Biochemist: The target is a methyltransferase domain-containing protein from a Rhodobacterales bacterium, possibly just one domain of it.

Its sequence: MKNQELAFTSNEGDNWFIRNKSKIKENSAEISLLCNWLMPYQNQISTILEIGSGPGNKLAQICWQLNAMGWGVEPSKKAVDFANKNYNKNCKFTVATADNLSFLNVTFDLVHFGFCLYLVSRNKINTVIKQADKLVKPGKFLSIIDFDPRTSFENDYVHFEGLKSYKNNYYKMFCDLGNYSLINKFSFSEKSFCFSKKEDDRICLTLLYKEN

The starting binder, a nanobody: EVQLVESGGGLVQAGDSLRLSCTASGRISDDYAMAWFRQAPGKEREFVSVIVGPRHAADYADSVRGRFSISADSAKNTVYLQMNSLKPEDTAVYYCAVIDDWDIVGVYDRDHYDHWGQGTQVTVSS

This is the structural model for those sequences.
Amino acid sequence: MKNQELAFTSNEGDNWFIRNKSKIKENSAEISLLCNWLMPYQNQISTILEIGSGPGNKLAQICWQLNAMGWGVEPSKKAVDFANKNYNKNCKFTVATADNLSFLNVTFDLVHFGFCLYLVSRNKINTVIKQADKLVKPGKFLSIIDFDPRTSFENDYVHFEGLKSYKNNYYKMFCDLGNYSLINKFSFSEKSFCFSKKEDDRICLTLLYKEN
Amino acid sequence: EVQLVESGGGLVQAGDSLRLSCTASGRISDDYAMAWFRQAPGKEREFVSVIVGPRHAADYADSVRGRFSISADSAKNTVYLQMNSLKPEDTAVYYCAVIDDWDIVGVYDRDHYDHWGQGTQVTVSS
């Protein structure tokens, strides 16, 4: 589908929130790991953007642990309303899609992709990568949580007819720009927080440095 | 209505330190941003520093990062700007401002602030 972003802003974003509201955790292990990786640089991280912030709990944890100001962008109106109600300490949330962030006229010390790149329309993925790059301050950080496949492939998205999921190693797309260095990669399954022999269970957290 | 009163300005020499205070009266929500802006003669007000409640996360303009420090005393409704290693370029009227419902773009934009103090002059001689 060429415009999956519209499906998420008009329907599936809210449906995803409703299905997952009871599973919201305020202290996620992968976010604790990210913050641990960033702790040596804490005094350099004042502002954080999360793209795909969902119900807001993960950005709230990052901002709490690093004592930073955060902004989350999320296509679900219901998720954004929930996030602004429950996680408004040092964080704000706005309805937006990853491909339409030009209204952000500031740059950030950390840009985090919150498990959303696999759902971006393929005709928009390069735009999303380039916009996010512009939002990262030189000498600062980008992080991504997403699937960890051996090779890129697509599947039908099970929750909305006509949508696709695009599994890929998205941190490599930033490295291919020529100005990012991979600092850390941790591959794990959600169930065990350990590396999984089952490729379909693999997700990864990556931390990248944007060169000056 | 929120009223802001700045104090602590003055004439100092390059390399000196100075501490500005901004005290708010009236009701401010827990989800506030308080900022310092400055205006040199013939220039527009420019962002200097911001602190957001209630955990006091802060940010700074690049021109002052490492030299200035913003802090807050919530019990006194007061925000401080500690200015170290002052330079003649820091000469300006310093204004305190507050937003009750901040956003991350808006905290840097003087046009987003609802309430302003009258300003306090800082003059740094060479």
């Amino acid at each position: 589908m060429k415009n999956q972003e519209l499906a998420f802003t008009s329907n599936e974003g809210d449906n995803w929130f409703i299905r997952n509201k009871s599973k919201i955790k305020e202290n996620s292990a992968e976010i604790s790991l990210l913050c641990n990786w960033l702790m040596p640089y804490q005094n350099q991280i004042s502002t954080i953007l999360e793209i795909g912030s969902g119900p807001g709990n993960k950005l709230a944890q990052i901002c709490w642990q690093l004592n930073a100001m955060g902004w989350g962008v999320e296509p679900s109106k219901k998720a954004v309303d929930f996030a602004n109600k429950n996680y408004n300490k040092n964080c704000k949330f706005t309805v937006a899609t990853a491909d339409n962030l030009s209204f952000l006229n500031v740059t950030f010390d950390l840009v985090h992709f919150g498990f959303c790149l696999y759902l971006v329309s393929r005709n928009k993925i390069n735009t999303v990568i380039k916009q996010a790059d512009k939002l990262v301050k030189p000498g600062k950080f980008l992080s991504i949580i997403d699937f960890d496949p051996r090779t890129s492939f697509e599947n039908d998205y099970v929750h909305f007819e006509g949508l696709k999921s695009y599994k890929n190693n998205y941190y490599k797309m930033f490295c291919d720009l020529g100005n990012y260095s991979l600092i850390n990669k941790f591959s794990f399954s959600e169930k065990s927080f350990c590396f999984s022999k089952k490729e379909d269970d693999r997700i990864c957290l990556t931390l990248l440095y944007k060169e000056n | 209505e929120v009223q802001l009163v700045e104090s602590g300005g003055g004439l100092v020499q390059a390399g000196d330190s100075l501490r500005l205070s901004c005290t708010a009266s009236g009701r401010i929500s827990d989800d506030y941003a308080m900022a310092w802006f400055r205006q040199a003669p013939g220039k527009e007000r420019e962002f200097v520093s911001v602190i957001v409640g209630p955990r006091h996360a802060a940010d700074y303009a690049d021109s002052v990062r490492g030299r200035f420090s913003i802090s807050a005393d919530s019990a006194k409704n007061t925000v401080y700007l500690q200015m170290n290693s002052l330079k003649p370029e820091d000469t300006a009227v310093y204004y305190c401002a507050v937003i009750d419902d901040w956003d991350i773009v808006g905290v840097y934009d003087r046009d987003h602030y609802d309430h302003w103090g009258q300003g306090t002059q800082v003059t740094v001689s060479s």

Where do they meet?

Structural biologist: Numbering each chain sequentially, the site covers strands bearing target Met69, Trp71 and Lys92, plus neighboring loops and helices. The nanobody engages it mainly through its CDR2 and CDR3 loops. All structures and binding outcomes here are computed, not measured.

Biochemist: The first round changes binder valine 105 to serine in CDR3. The valine rests against target Trp71 and Leu104. Is that likely to strengthen binding?

Structural biologist: Yes, likely, and it becomes the running best. Ser105 only grazes target Trp71, Asn105 and Val106, and binder Ile104 loses its packing against target Thr47, so the contacts don't explain the gain.

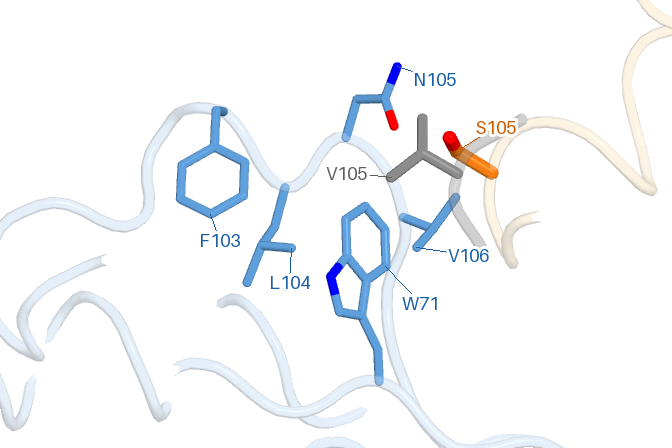
Valine 105 (gray) to serine (orange), with target residues including Trp71, Leu104 and Val106 in blue. Each close-up shows one of several predicted models, with close polar atoms joined by dashes; the description keeps to bonds found in a majority of the models.

Biochemist: In CDR2, binder His56 just brushes target Asn67. Should I expect histidine 56 to glycine to boost binding?

Structural biologist: Yes, a boost is likely, and the glycine is kept. The contact remains marginal, so the benefit may come from backbone angles that glycine adopts more easily than other residues.

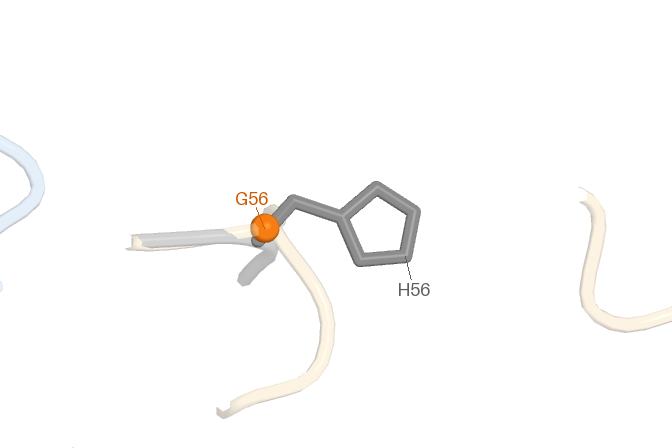
Histidine 56 to glycine, with no target residue close enough to draw.

Biochemist: Binder Val107 in CDR3 skims target Met69. In what direction, if any, would valine 107 to isoleucine move binding?

Structural biologist: Predicted binding stays put, so valine remains. The longer isoleucine does settle against Met69, but that alone seems to add little.

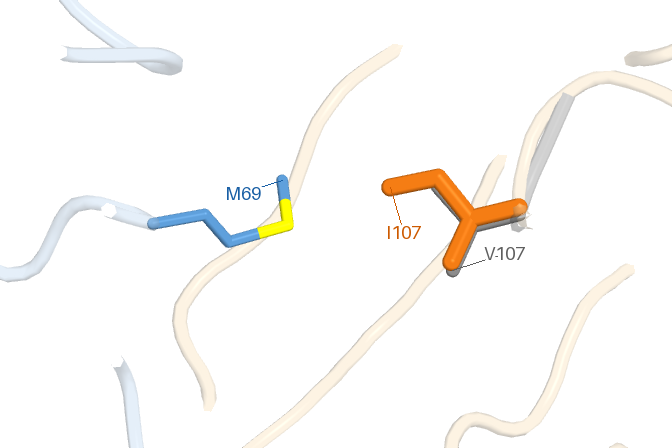
Valine 107 to isoleucine beside target Met69.

Biochemist: Suppose the running best acquires both alanine 57 to methionine and aspartate 59 to asparagine in CDR2. The alanine lies against target Asn67 and Ala68, and the aspartate hydrogen-bonds to target Ser46. Which way would binding move?

Structural biologist: Sharply downward, most likely, and both are dropped. The nanobody can no longer be placed reliably. Crowding by methionine or loss of the negative charge could be responsible; this round cannot separate them.

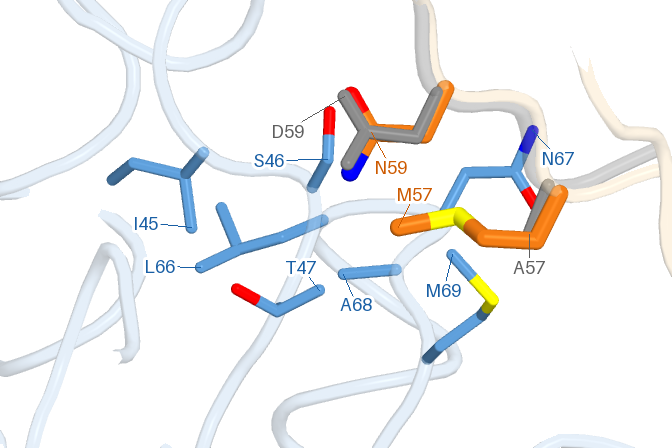
Alanine 57 to methionine and aspartate 59 to asparagine, overlaid on the earlier pose near target Ser46, Asn67 and Ala68.

Biochemist: Binder Gly56 has only a glancing contact with target Asn67. Would one anticipate a drop in predicted binding from glycine 56 to alanine?

Structural biologist: Yes, weaker binding is predicted, so glycine stays. The contact is unchanged, which suggests that even a methyl group interferes with the loop's preferred shape.

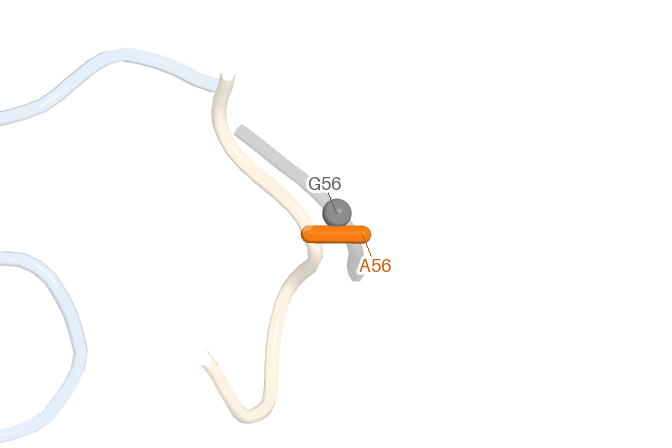
Glycine 56 to alanine, with no target residue in drawing range.

Biochemist: Binder Asp59 both presses on and hydrogen-bonds to target Ser46. Is aspartate 59 to glutamate likely to strengthen binding?

Structural biologist: No, it is probably neutral, and is not adopted. Glutamate preserves the charge and hydrogen bond while also reaching target Thr47 and Met69. The cost of ordering a longer side chain may offset that extra packing.

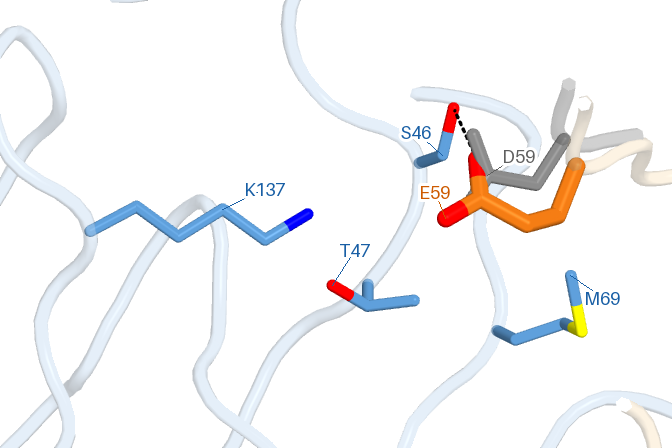
Aspartate 59 to glutamate among target Ser46, Thr47, Met69 and Lys137.

Biochemist: Binder Gly53 in CDR2 lightly touches target Lys89 and Asn90. Should I expect a boost from glycine 53 to histidine?

Structural biologist: No, expect a decline; glycine is retained. Histidine merely brushes Lys89. Binder Arg55 gains packing against Asn90 but loses its backbone hydrogen bond to target Asn67, and binder Ala57 stops resting on Asn67. The added bulk probably shifts the loop.

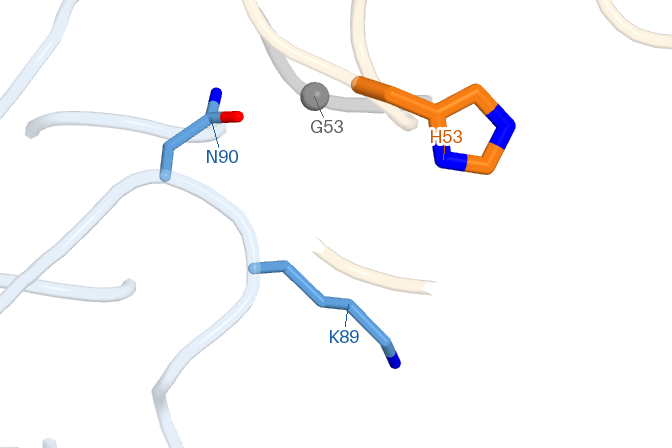
Glycine 53 to histidine near target Lys89 and Asn90.

Biochemist: Besides that backbone bond to target Asn67, binder Arg55 lies against target Trp64 and hydrogen-bonds to its backbone. Where, if anywhere, would arginine 55 to leucine move binding?

Structural biologist: Downward, by prediction, so arginine stays. Leucine contacts target Trp64, Lys89 and Asn90, but the hydrogen bonds disappear, as does binder Ala57's packing against Asn67. Nonpolar contact apparently cannot replace those polar links.

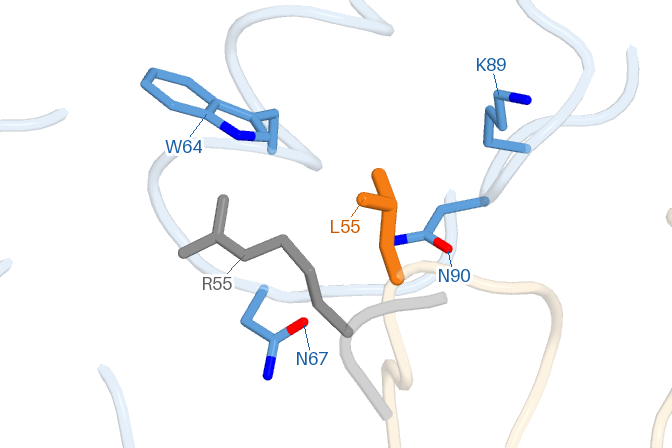
Arginine 55 to leucine with target Trp64, Asn67, Lys89 and Asn90.

Biochemist: If the running best acquires aspartate 59 to arginine, replacing the hydrogen-bond partner of target Ser46, which way would binding go?

Structural biologist: Steeply downward, most likely, so it is discarded. No dependable binding arrangement emerges. Since glutamate is tolerated, I suspect arginine's greater size or reversed charge, perhaps unwelcome near target Lys137.

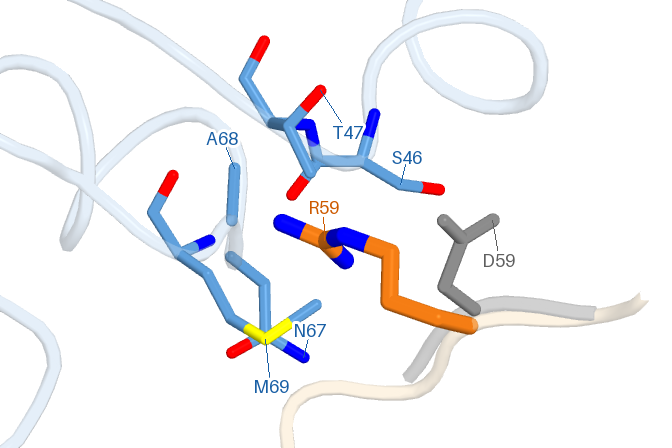
Aspartate 59 to arginine, overlaid on the earlier pose beside target Ser46, Thr47 and Met69.

Biochemist: Binder Ala57 nestles against target Asn67 and Ala68. Is the alanine 57 to leucine variant expected to bind less well than the running best?

Structural biologist: Yes, far weaker binding is predicted, and alanine remains. The nanobody's placement becomes uncertain. This target loop probably leaves room for only a small side chain, which also fits the earlier round involving methionine.

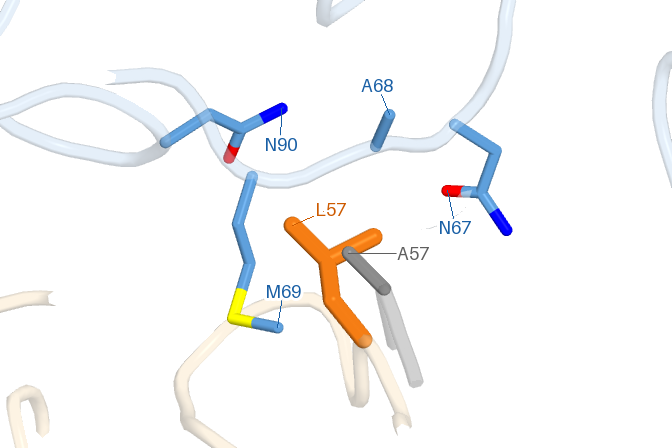
Alanine 57 to leucine near target Asn67, Ala68, Met69 and Asn90.

Biochemist: Binder Val52 in CDR2 leans on target Met69. Is valine 52 to threonine likely to strengthen binding?

Structural biologist: No, it probably weakens it greatly, so valine stays. Threonine has nearly the same shape and still meets Met69, but swaps a methyl for a hydroxyl. Burying that polar group beside methionine may strip away its water without compensation.

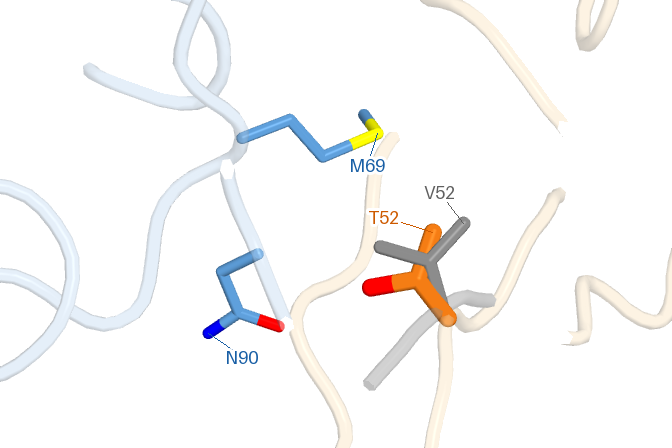
Valine 52 to threonine beside target Met69 and Asn90.

Biochemist: Back at binder Gly56, on the fringe of target Asn67, should I expect glycine 56 to lysine to boost binding?

Structural biologist: No, expect a decline, leaving the running best unchanged. Lysine only skims Asn67, while binder Arg55 loses its backbone hydrogen bond there. That again suggests a disturbed loop.

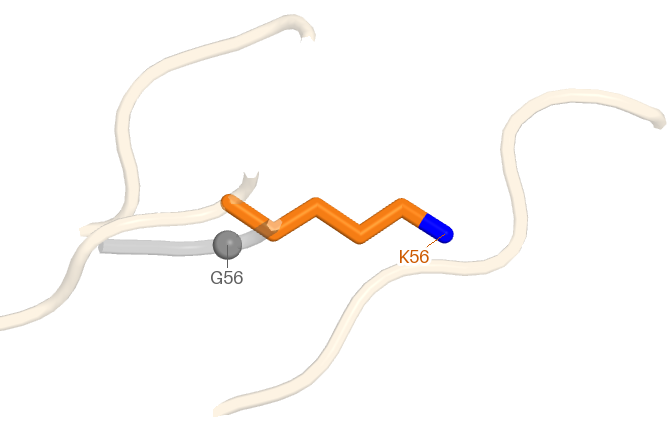
Glycine 56 to lysine, with no target residue near enough to show.

Biochemist: This round combines aspartate 103 to leucine with valine 107 to isoleucine in CDR3. The aspartate grazes target Lys92, and the valine target Met69. In what direction, if any, would binding move?

Structural biologist: Upward, as modelled, and both carry forward. Leu103 lies against target Trp71 and Lys92, and Ile107 against Met69. Leucine plausibly suits the aromatic ring and lysine's hydrocarbon stem. Because isoleucine alone looks neutral, the gain probably comes from leucine, by itself or in partnership.

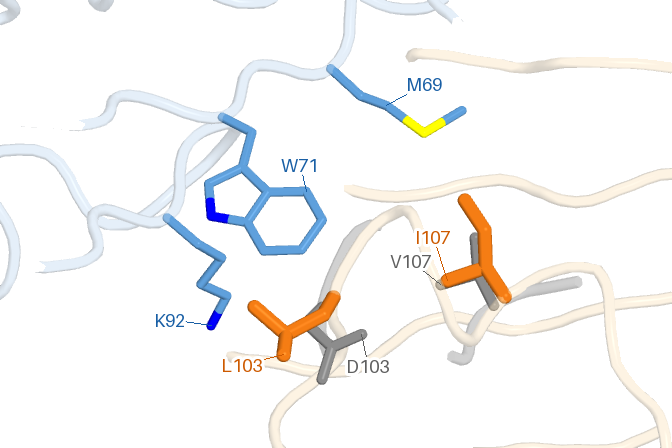
Aspartate 103 to leucine and valine 107 to isoleucine, with target Met69, Trp71 and Lys92.

Biochemist: Suppose the running best acquires aspartate 31 to isoleucine in CDR1 and serine 105 to threonine in CDR3. The aspartate forms a salt bridge with target Lys92, and the serine now rests on target Trp71. Which way would binding move?

Structural biologist: Far downward, most likely, so neither is kept. The modelled complex is too uncertain to read contacts from. Losing the salt bridge is a plausible cause, but threonine's extra branch could also contribute.

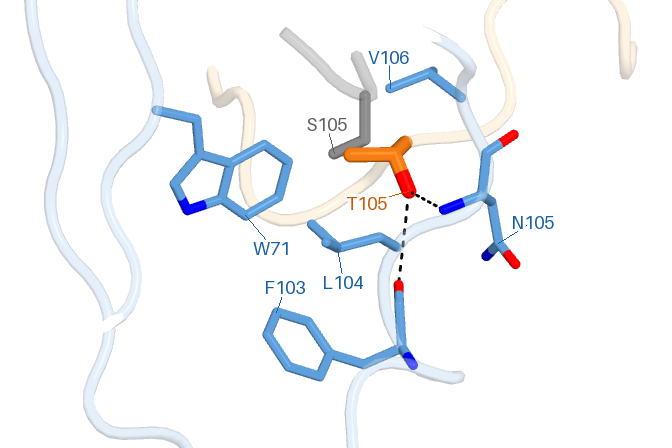
Serine 105 to threonine near target Trp71, Leu104 and Val106.

Biochemist: Binder Leu103 sits against target Trp71 and Lys92. Is weaker binding predicted with leucine 103 to tyrosine?

Structural biologist: No, comparable binding is expected, and leucine stays. Tyrosine meets the same residues, suggesting that either an aliphatic or an aromatic surface can cover this patch.

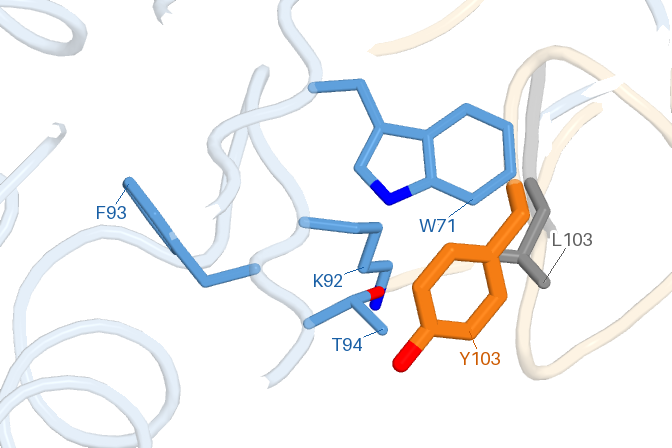
Leucine 103 to tyrosine beside target Trp71 and Lys92.

Biochemist: Binder Ile104 in CDR3 tucks among target Thr47, Met69, Gly70, Trp71 and Phe108. Is isoleucine 104 to serine likely to strengthen binding?

Structural biologist: No, it probably weakens it severely, and is set aside. The variant has no trustworthy placement. A small, polar serine would presumably leave this largely hydrophobic pocket unfilled.

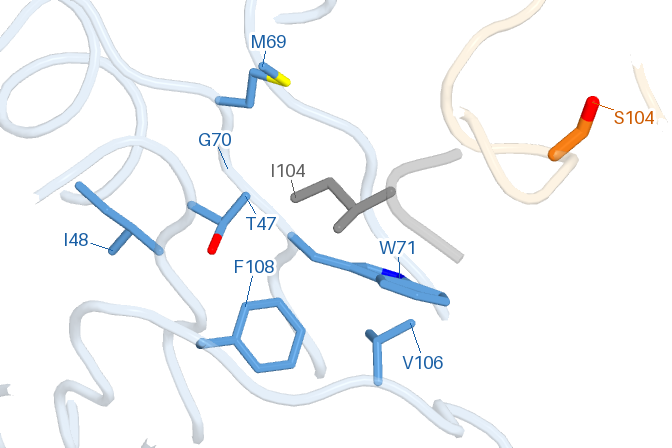
Isoleucine 104 to serine, overlaid on the earlier pose among target Thr47, Met69, Trp71 and Phe108.

Biochemist: Binder Gly56 still makes scant contact with target Asn67. Should I expect glycine 56 to arginine to boost binding?

Structural biologist: No, expect a decline, so glycine holds. Arginine hardly engages Asn67, which loses its backbone hydrogen bond with binder Arg55 and its packing with binder Ala57. Histidine, alanine, lysine and arginine all trail glycine, pointing to backbone geometry as the likely constraint.

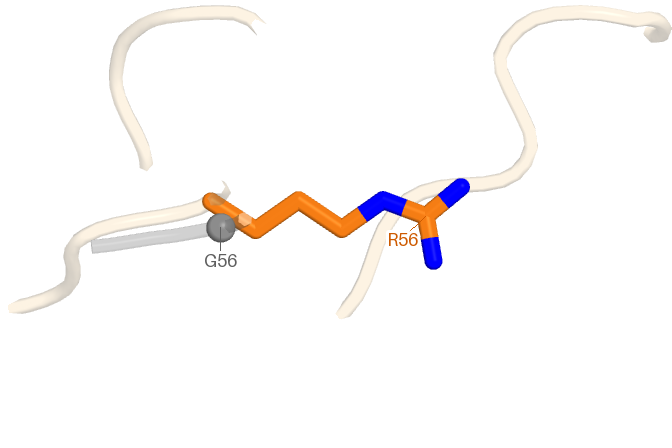
Glycine 56 to arginine, with no target residue close enough to appear.

Biochemist: Which design is best overall?

Structural biologist: It carries histidine 56 to glycine, aspartate 103 to leucine, valine 105 to serine and valine 107 to isoleucine. It is predicted to bind far better than the start, with a confidently modelled interface.

Its sequence: EVQLVESGGGLVQAGDSLRLSCTASGRISDDYAMAWFRQAPGKEREFVSVIVGPRGAADYADSVRGRFSISADSAKNTVYLQMNSLKPEDTAVYYCAVIDDWLISGIYDRDHYDHWGQGTQVTVSS

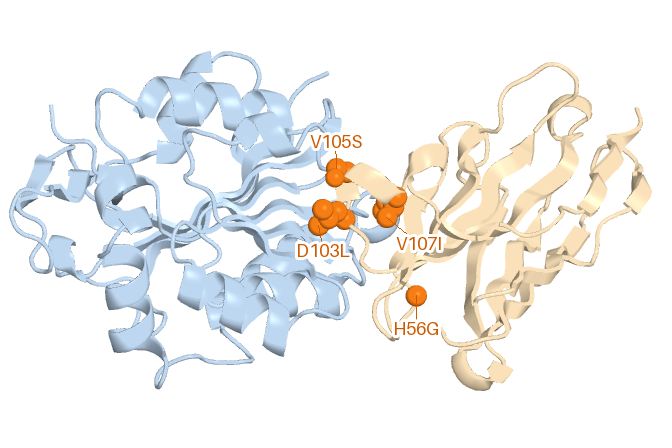
The whole final complex, with the target pale blue, the binder pale orange and side chains that differ from the start as orange spheres.

Biochemist: So what does this target want from a binder?

Structural biologist: The predictions favor hydrophobic cover over target Met69 and Trp71: binder Ile104 in the pocket, nonpolar Val52, and leucine or tyrosine at 103. Binder position 107 accepts valine or isoleucine, while 105 prefers serine to valine. Target Lys92 meets binder Trp102 and forms salt bridges with binder Asp31 and Asp101, though no round isolates their contributions.

In the binder's CDR2, they favor glycines at 53 and 56, hydrogen-bonding Arg55, small Ala57, and an acidic side chain at 59 facing target Ser46. They argue against added bulk at binder positions 53, 56 or 57, leucine at 55, arginine at 59, and polar replacements at 52 or 104.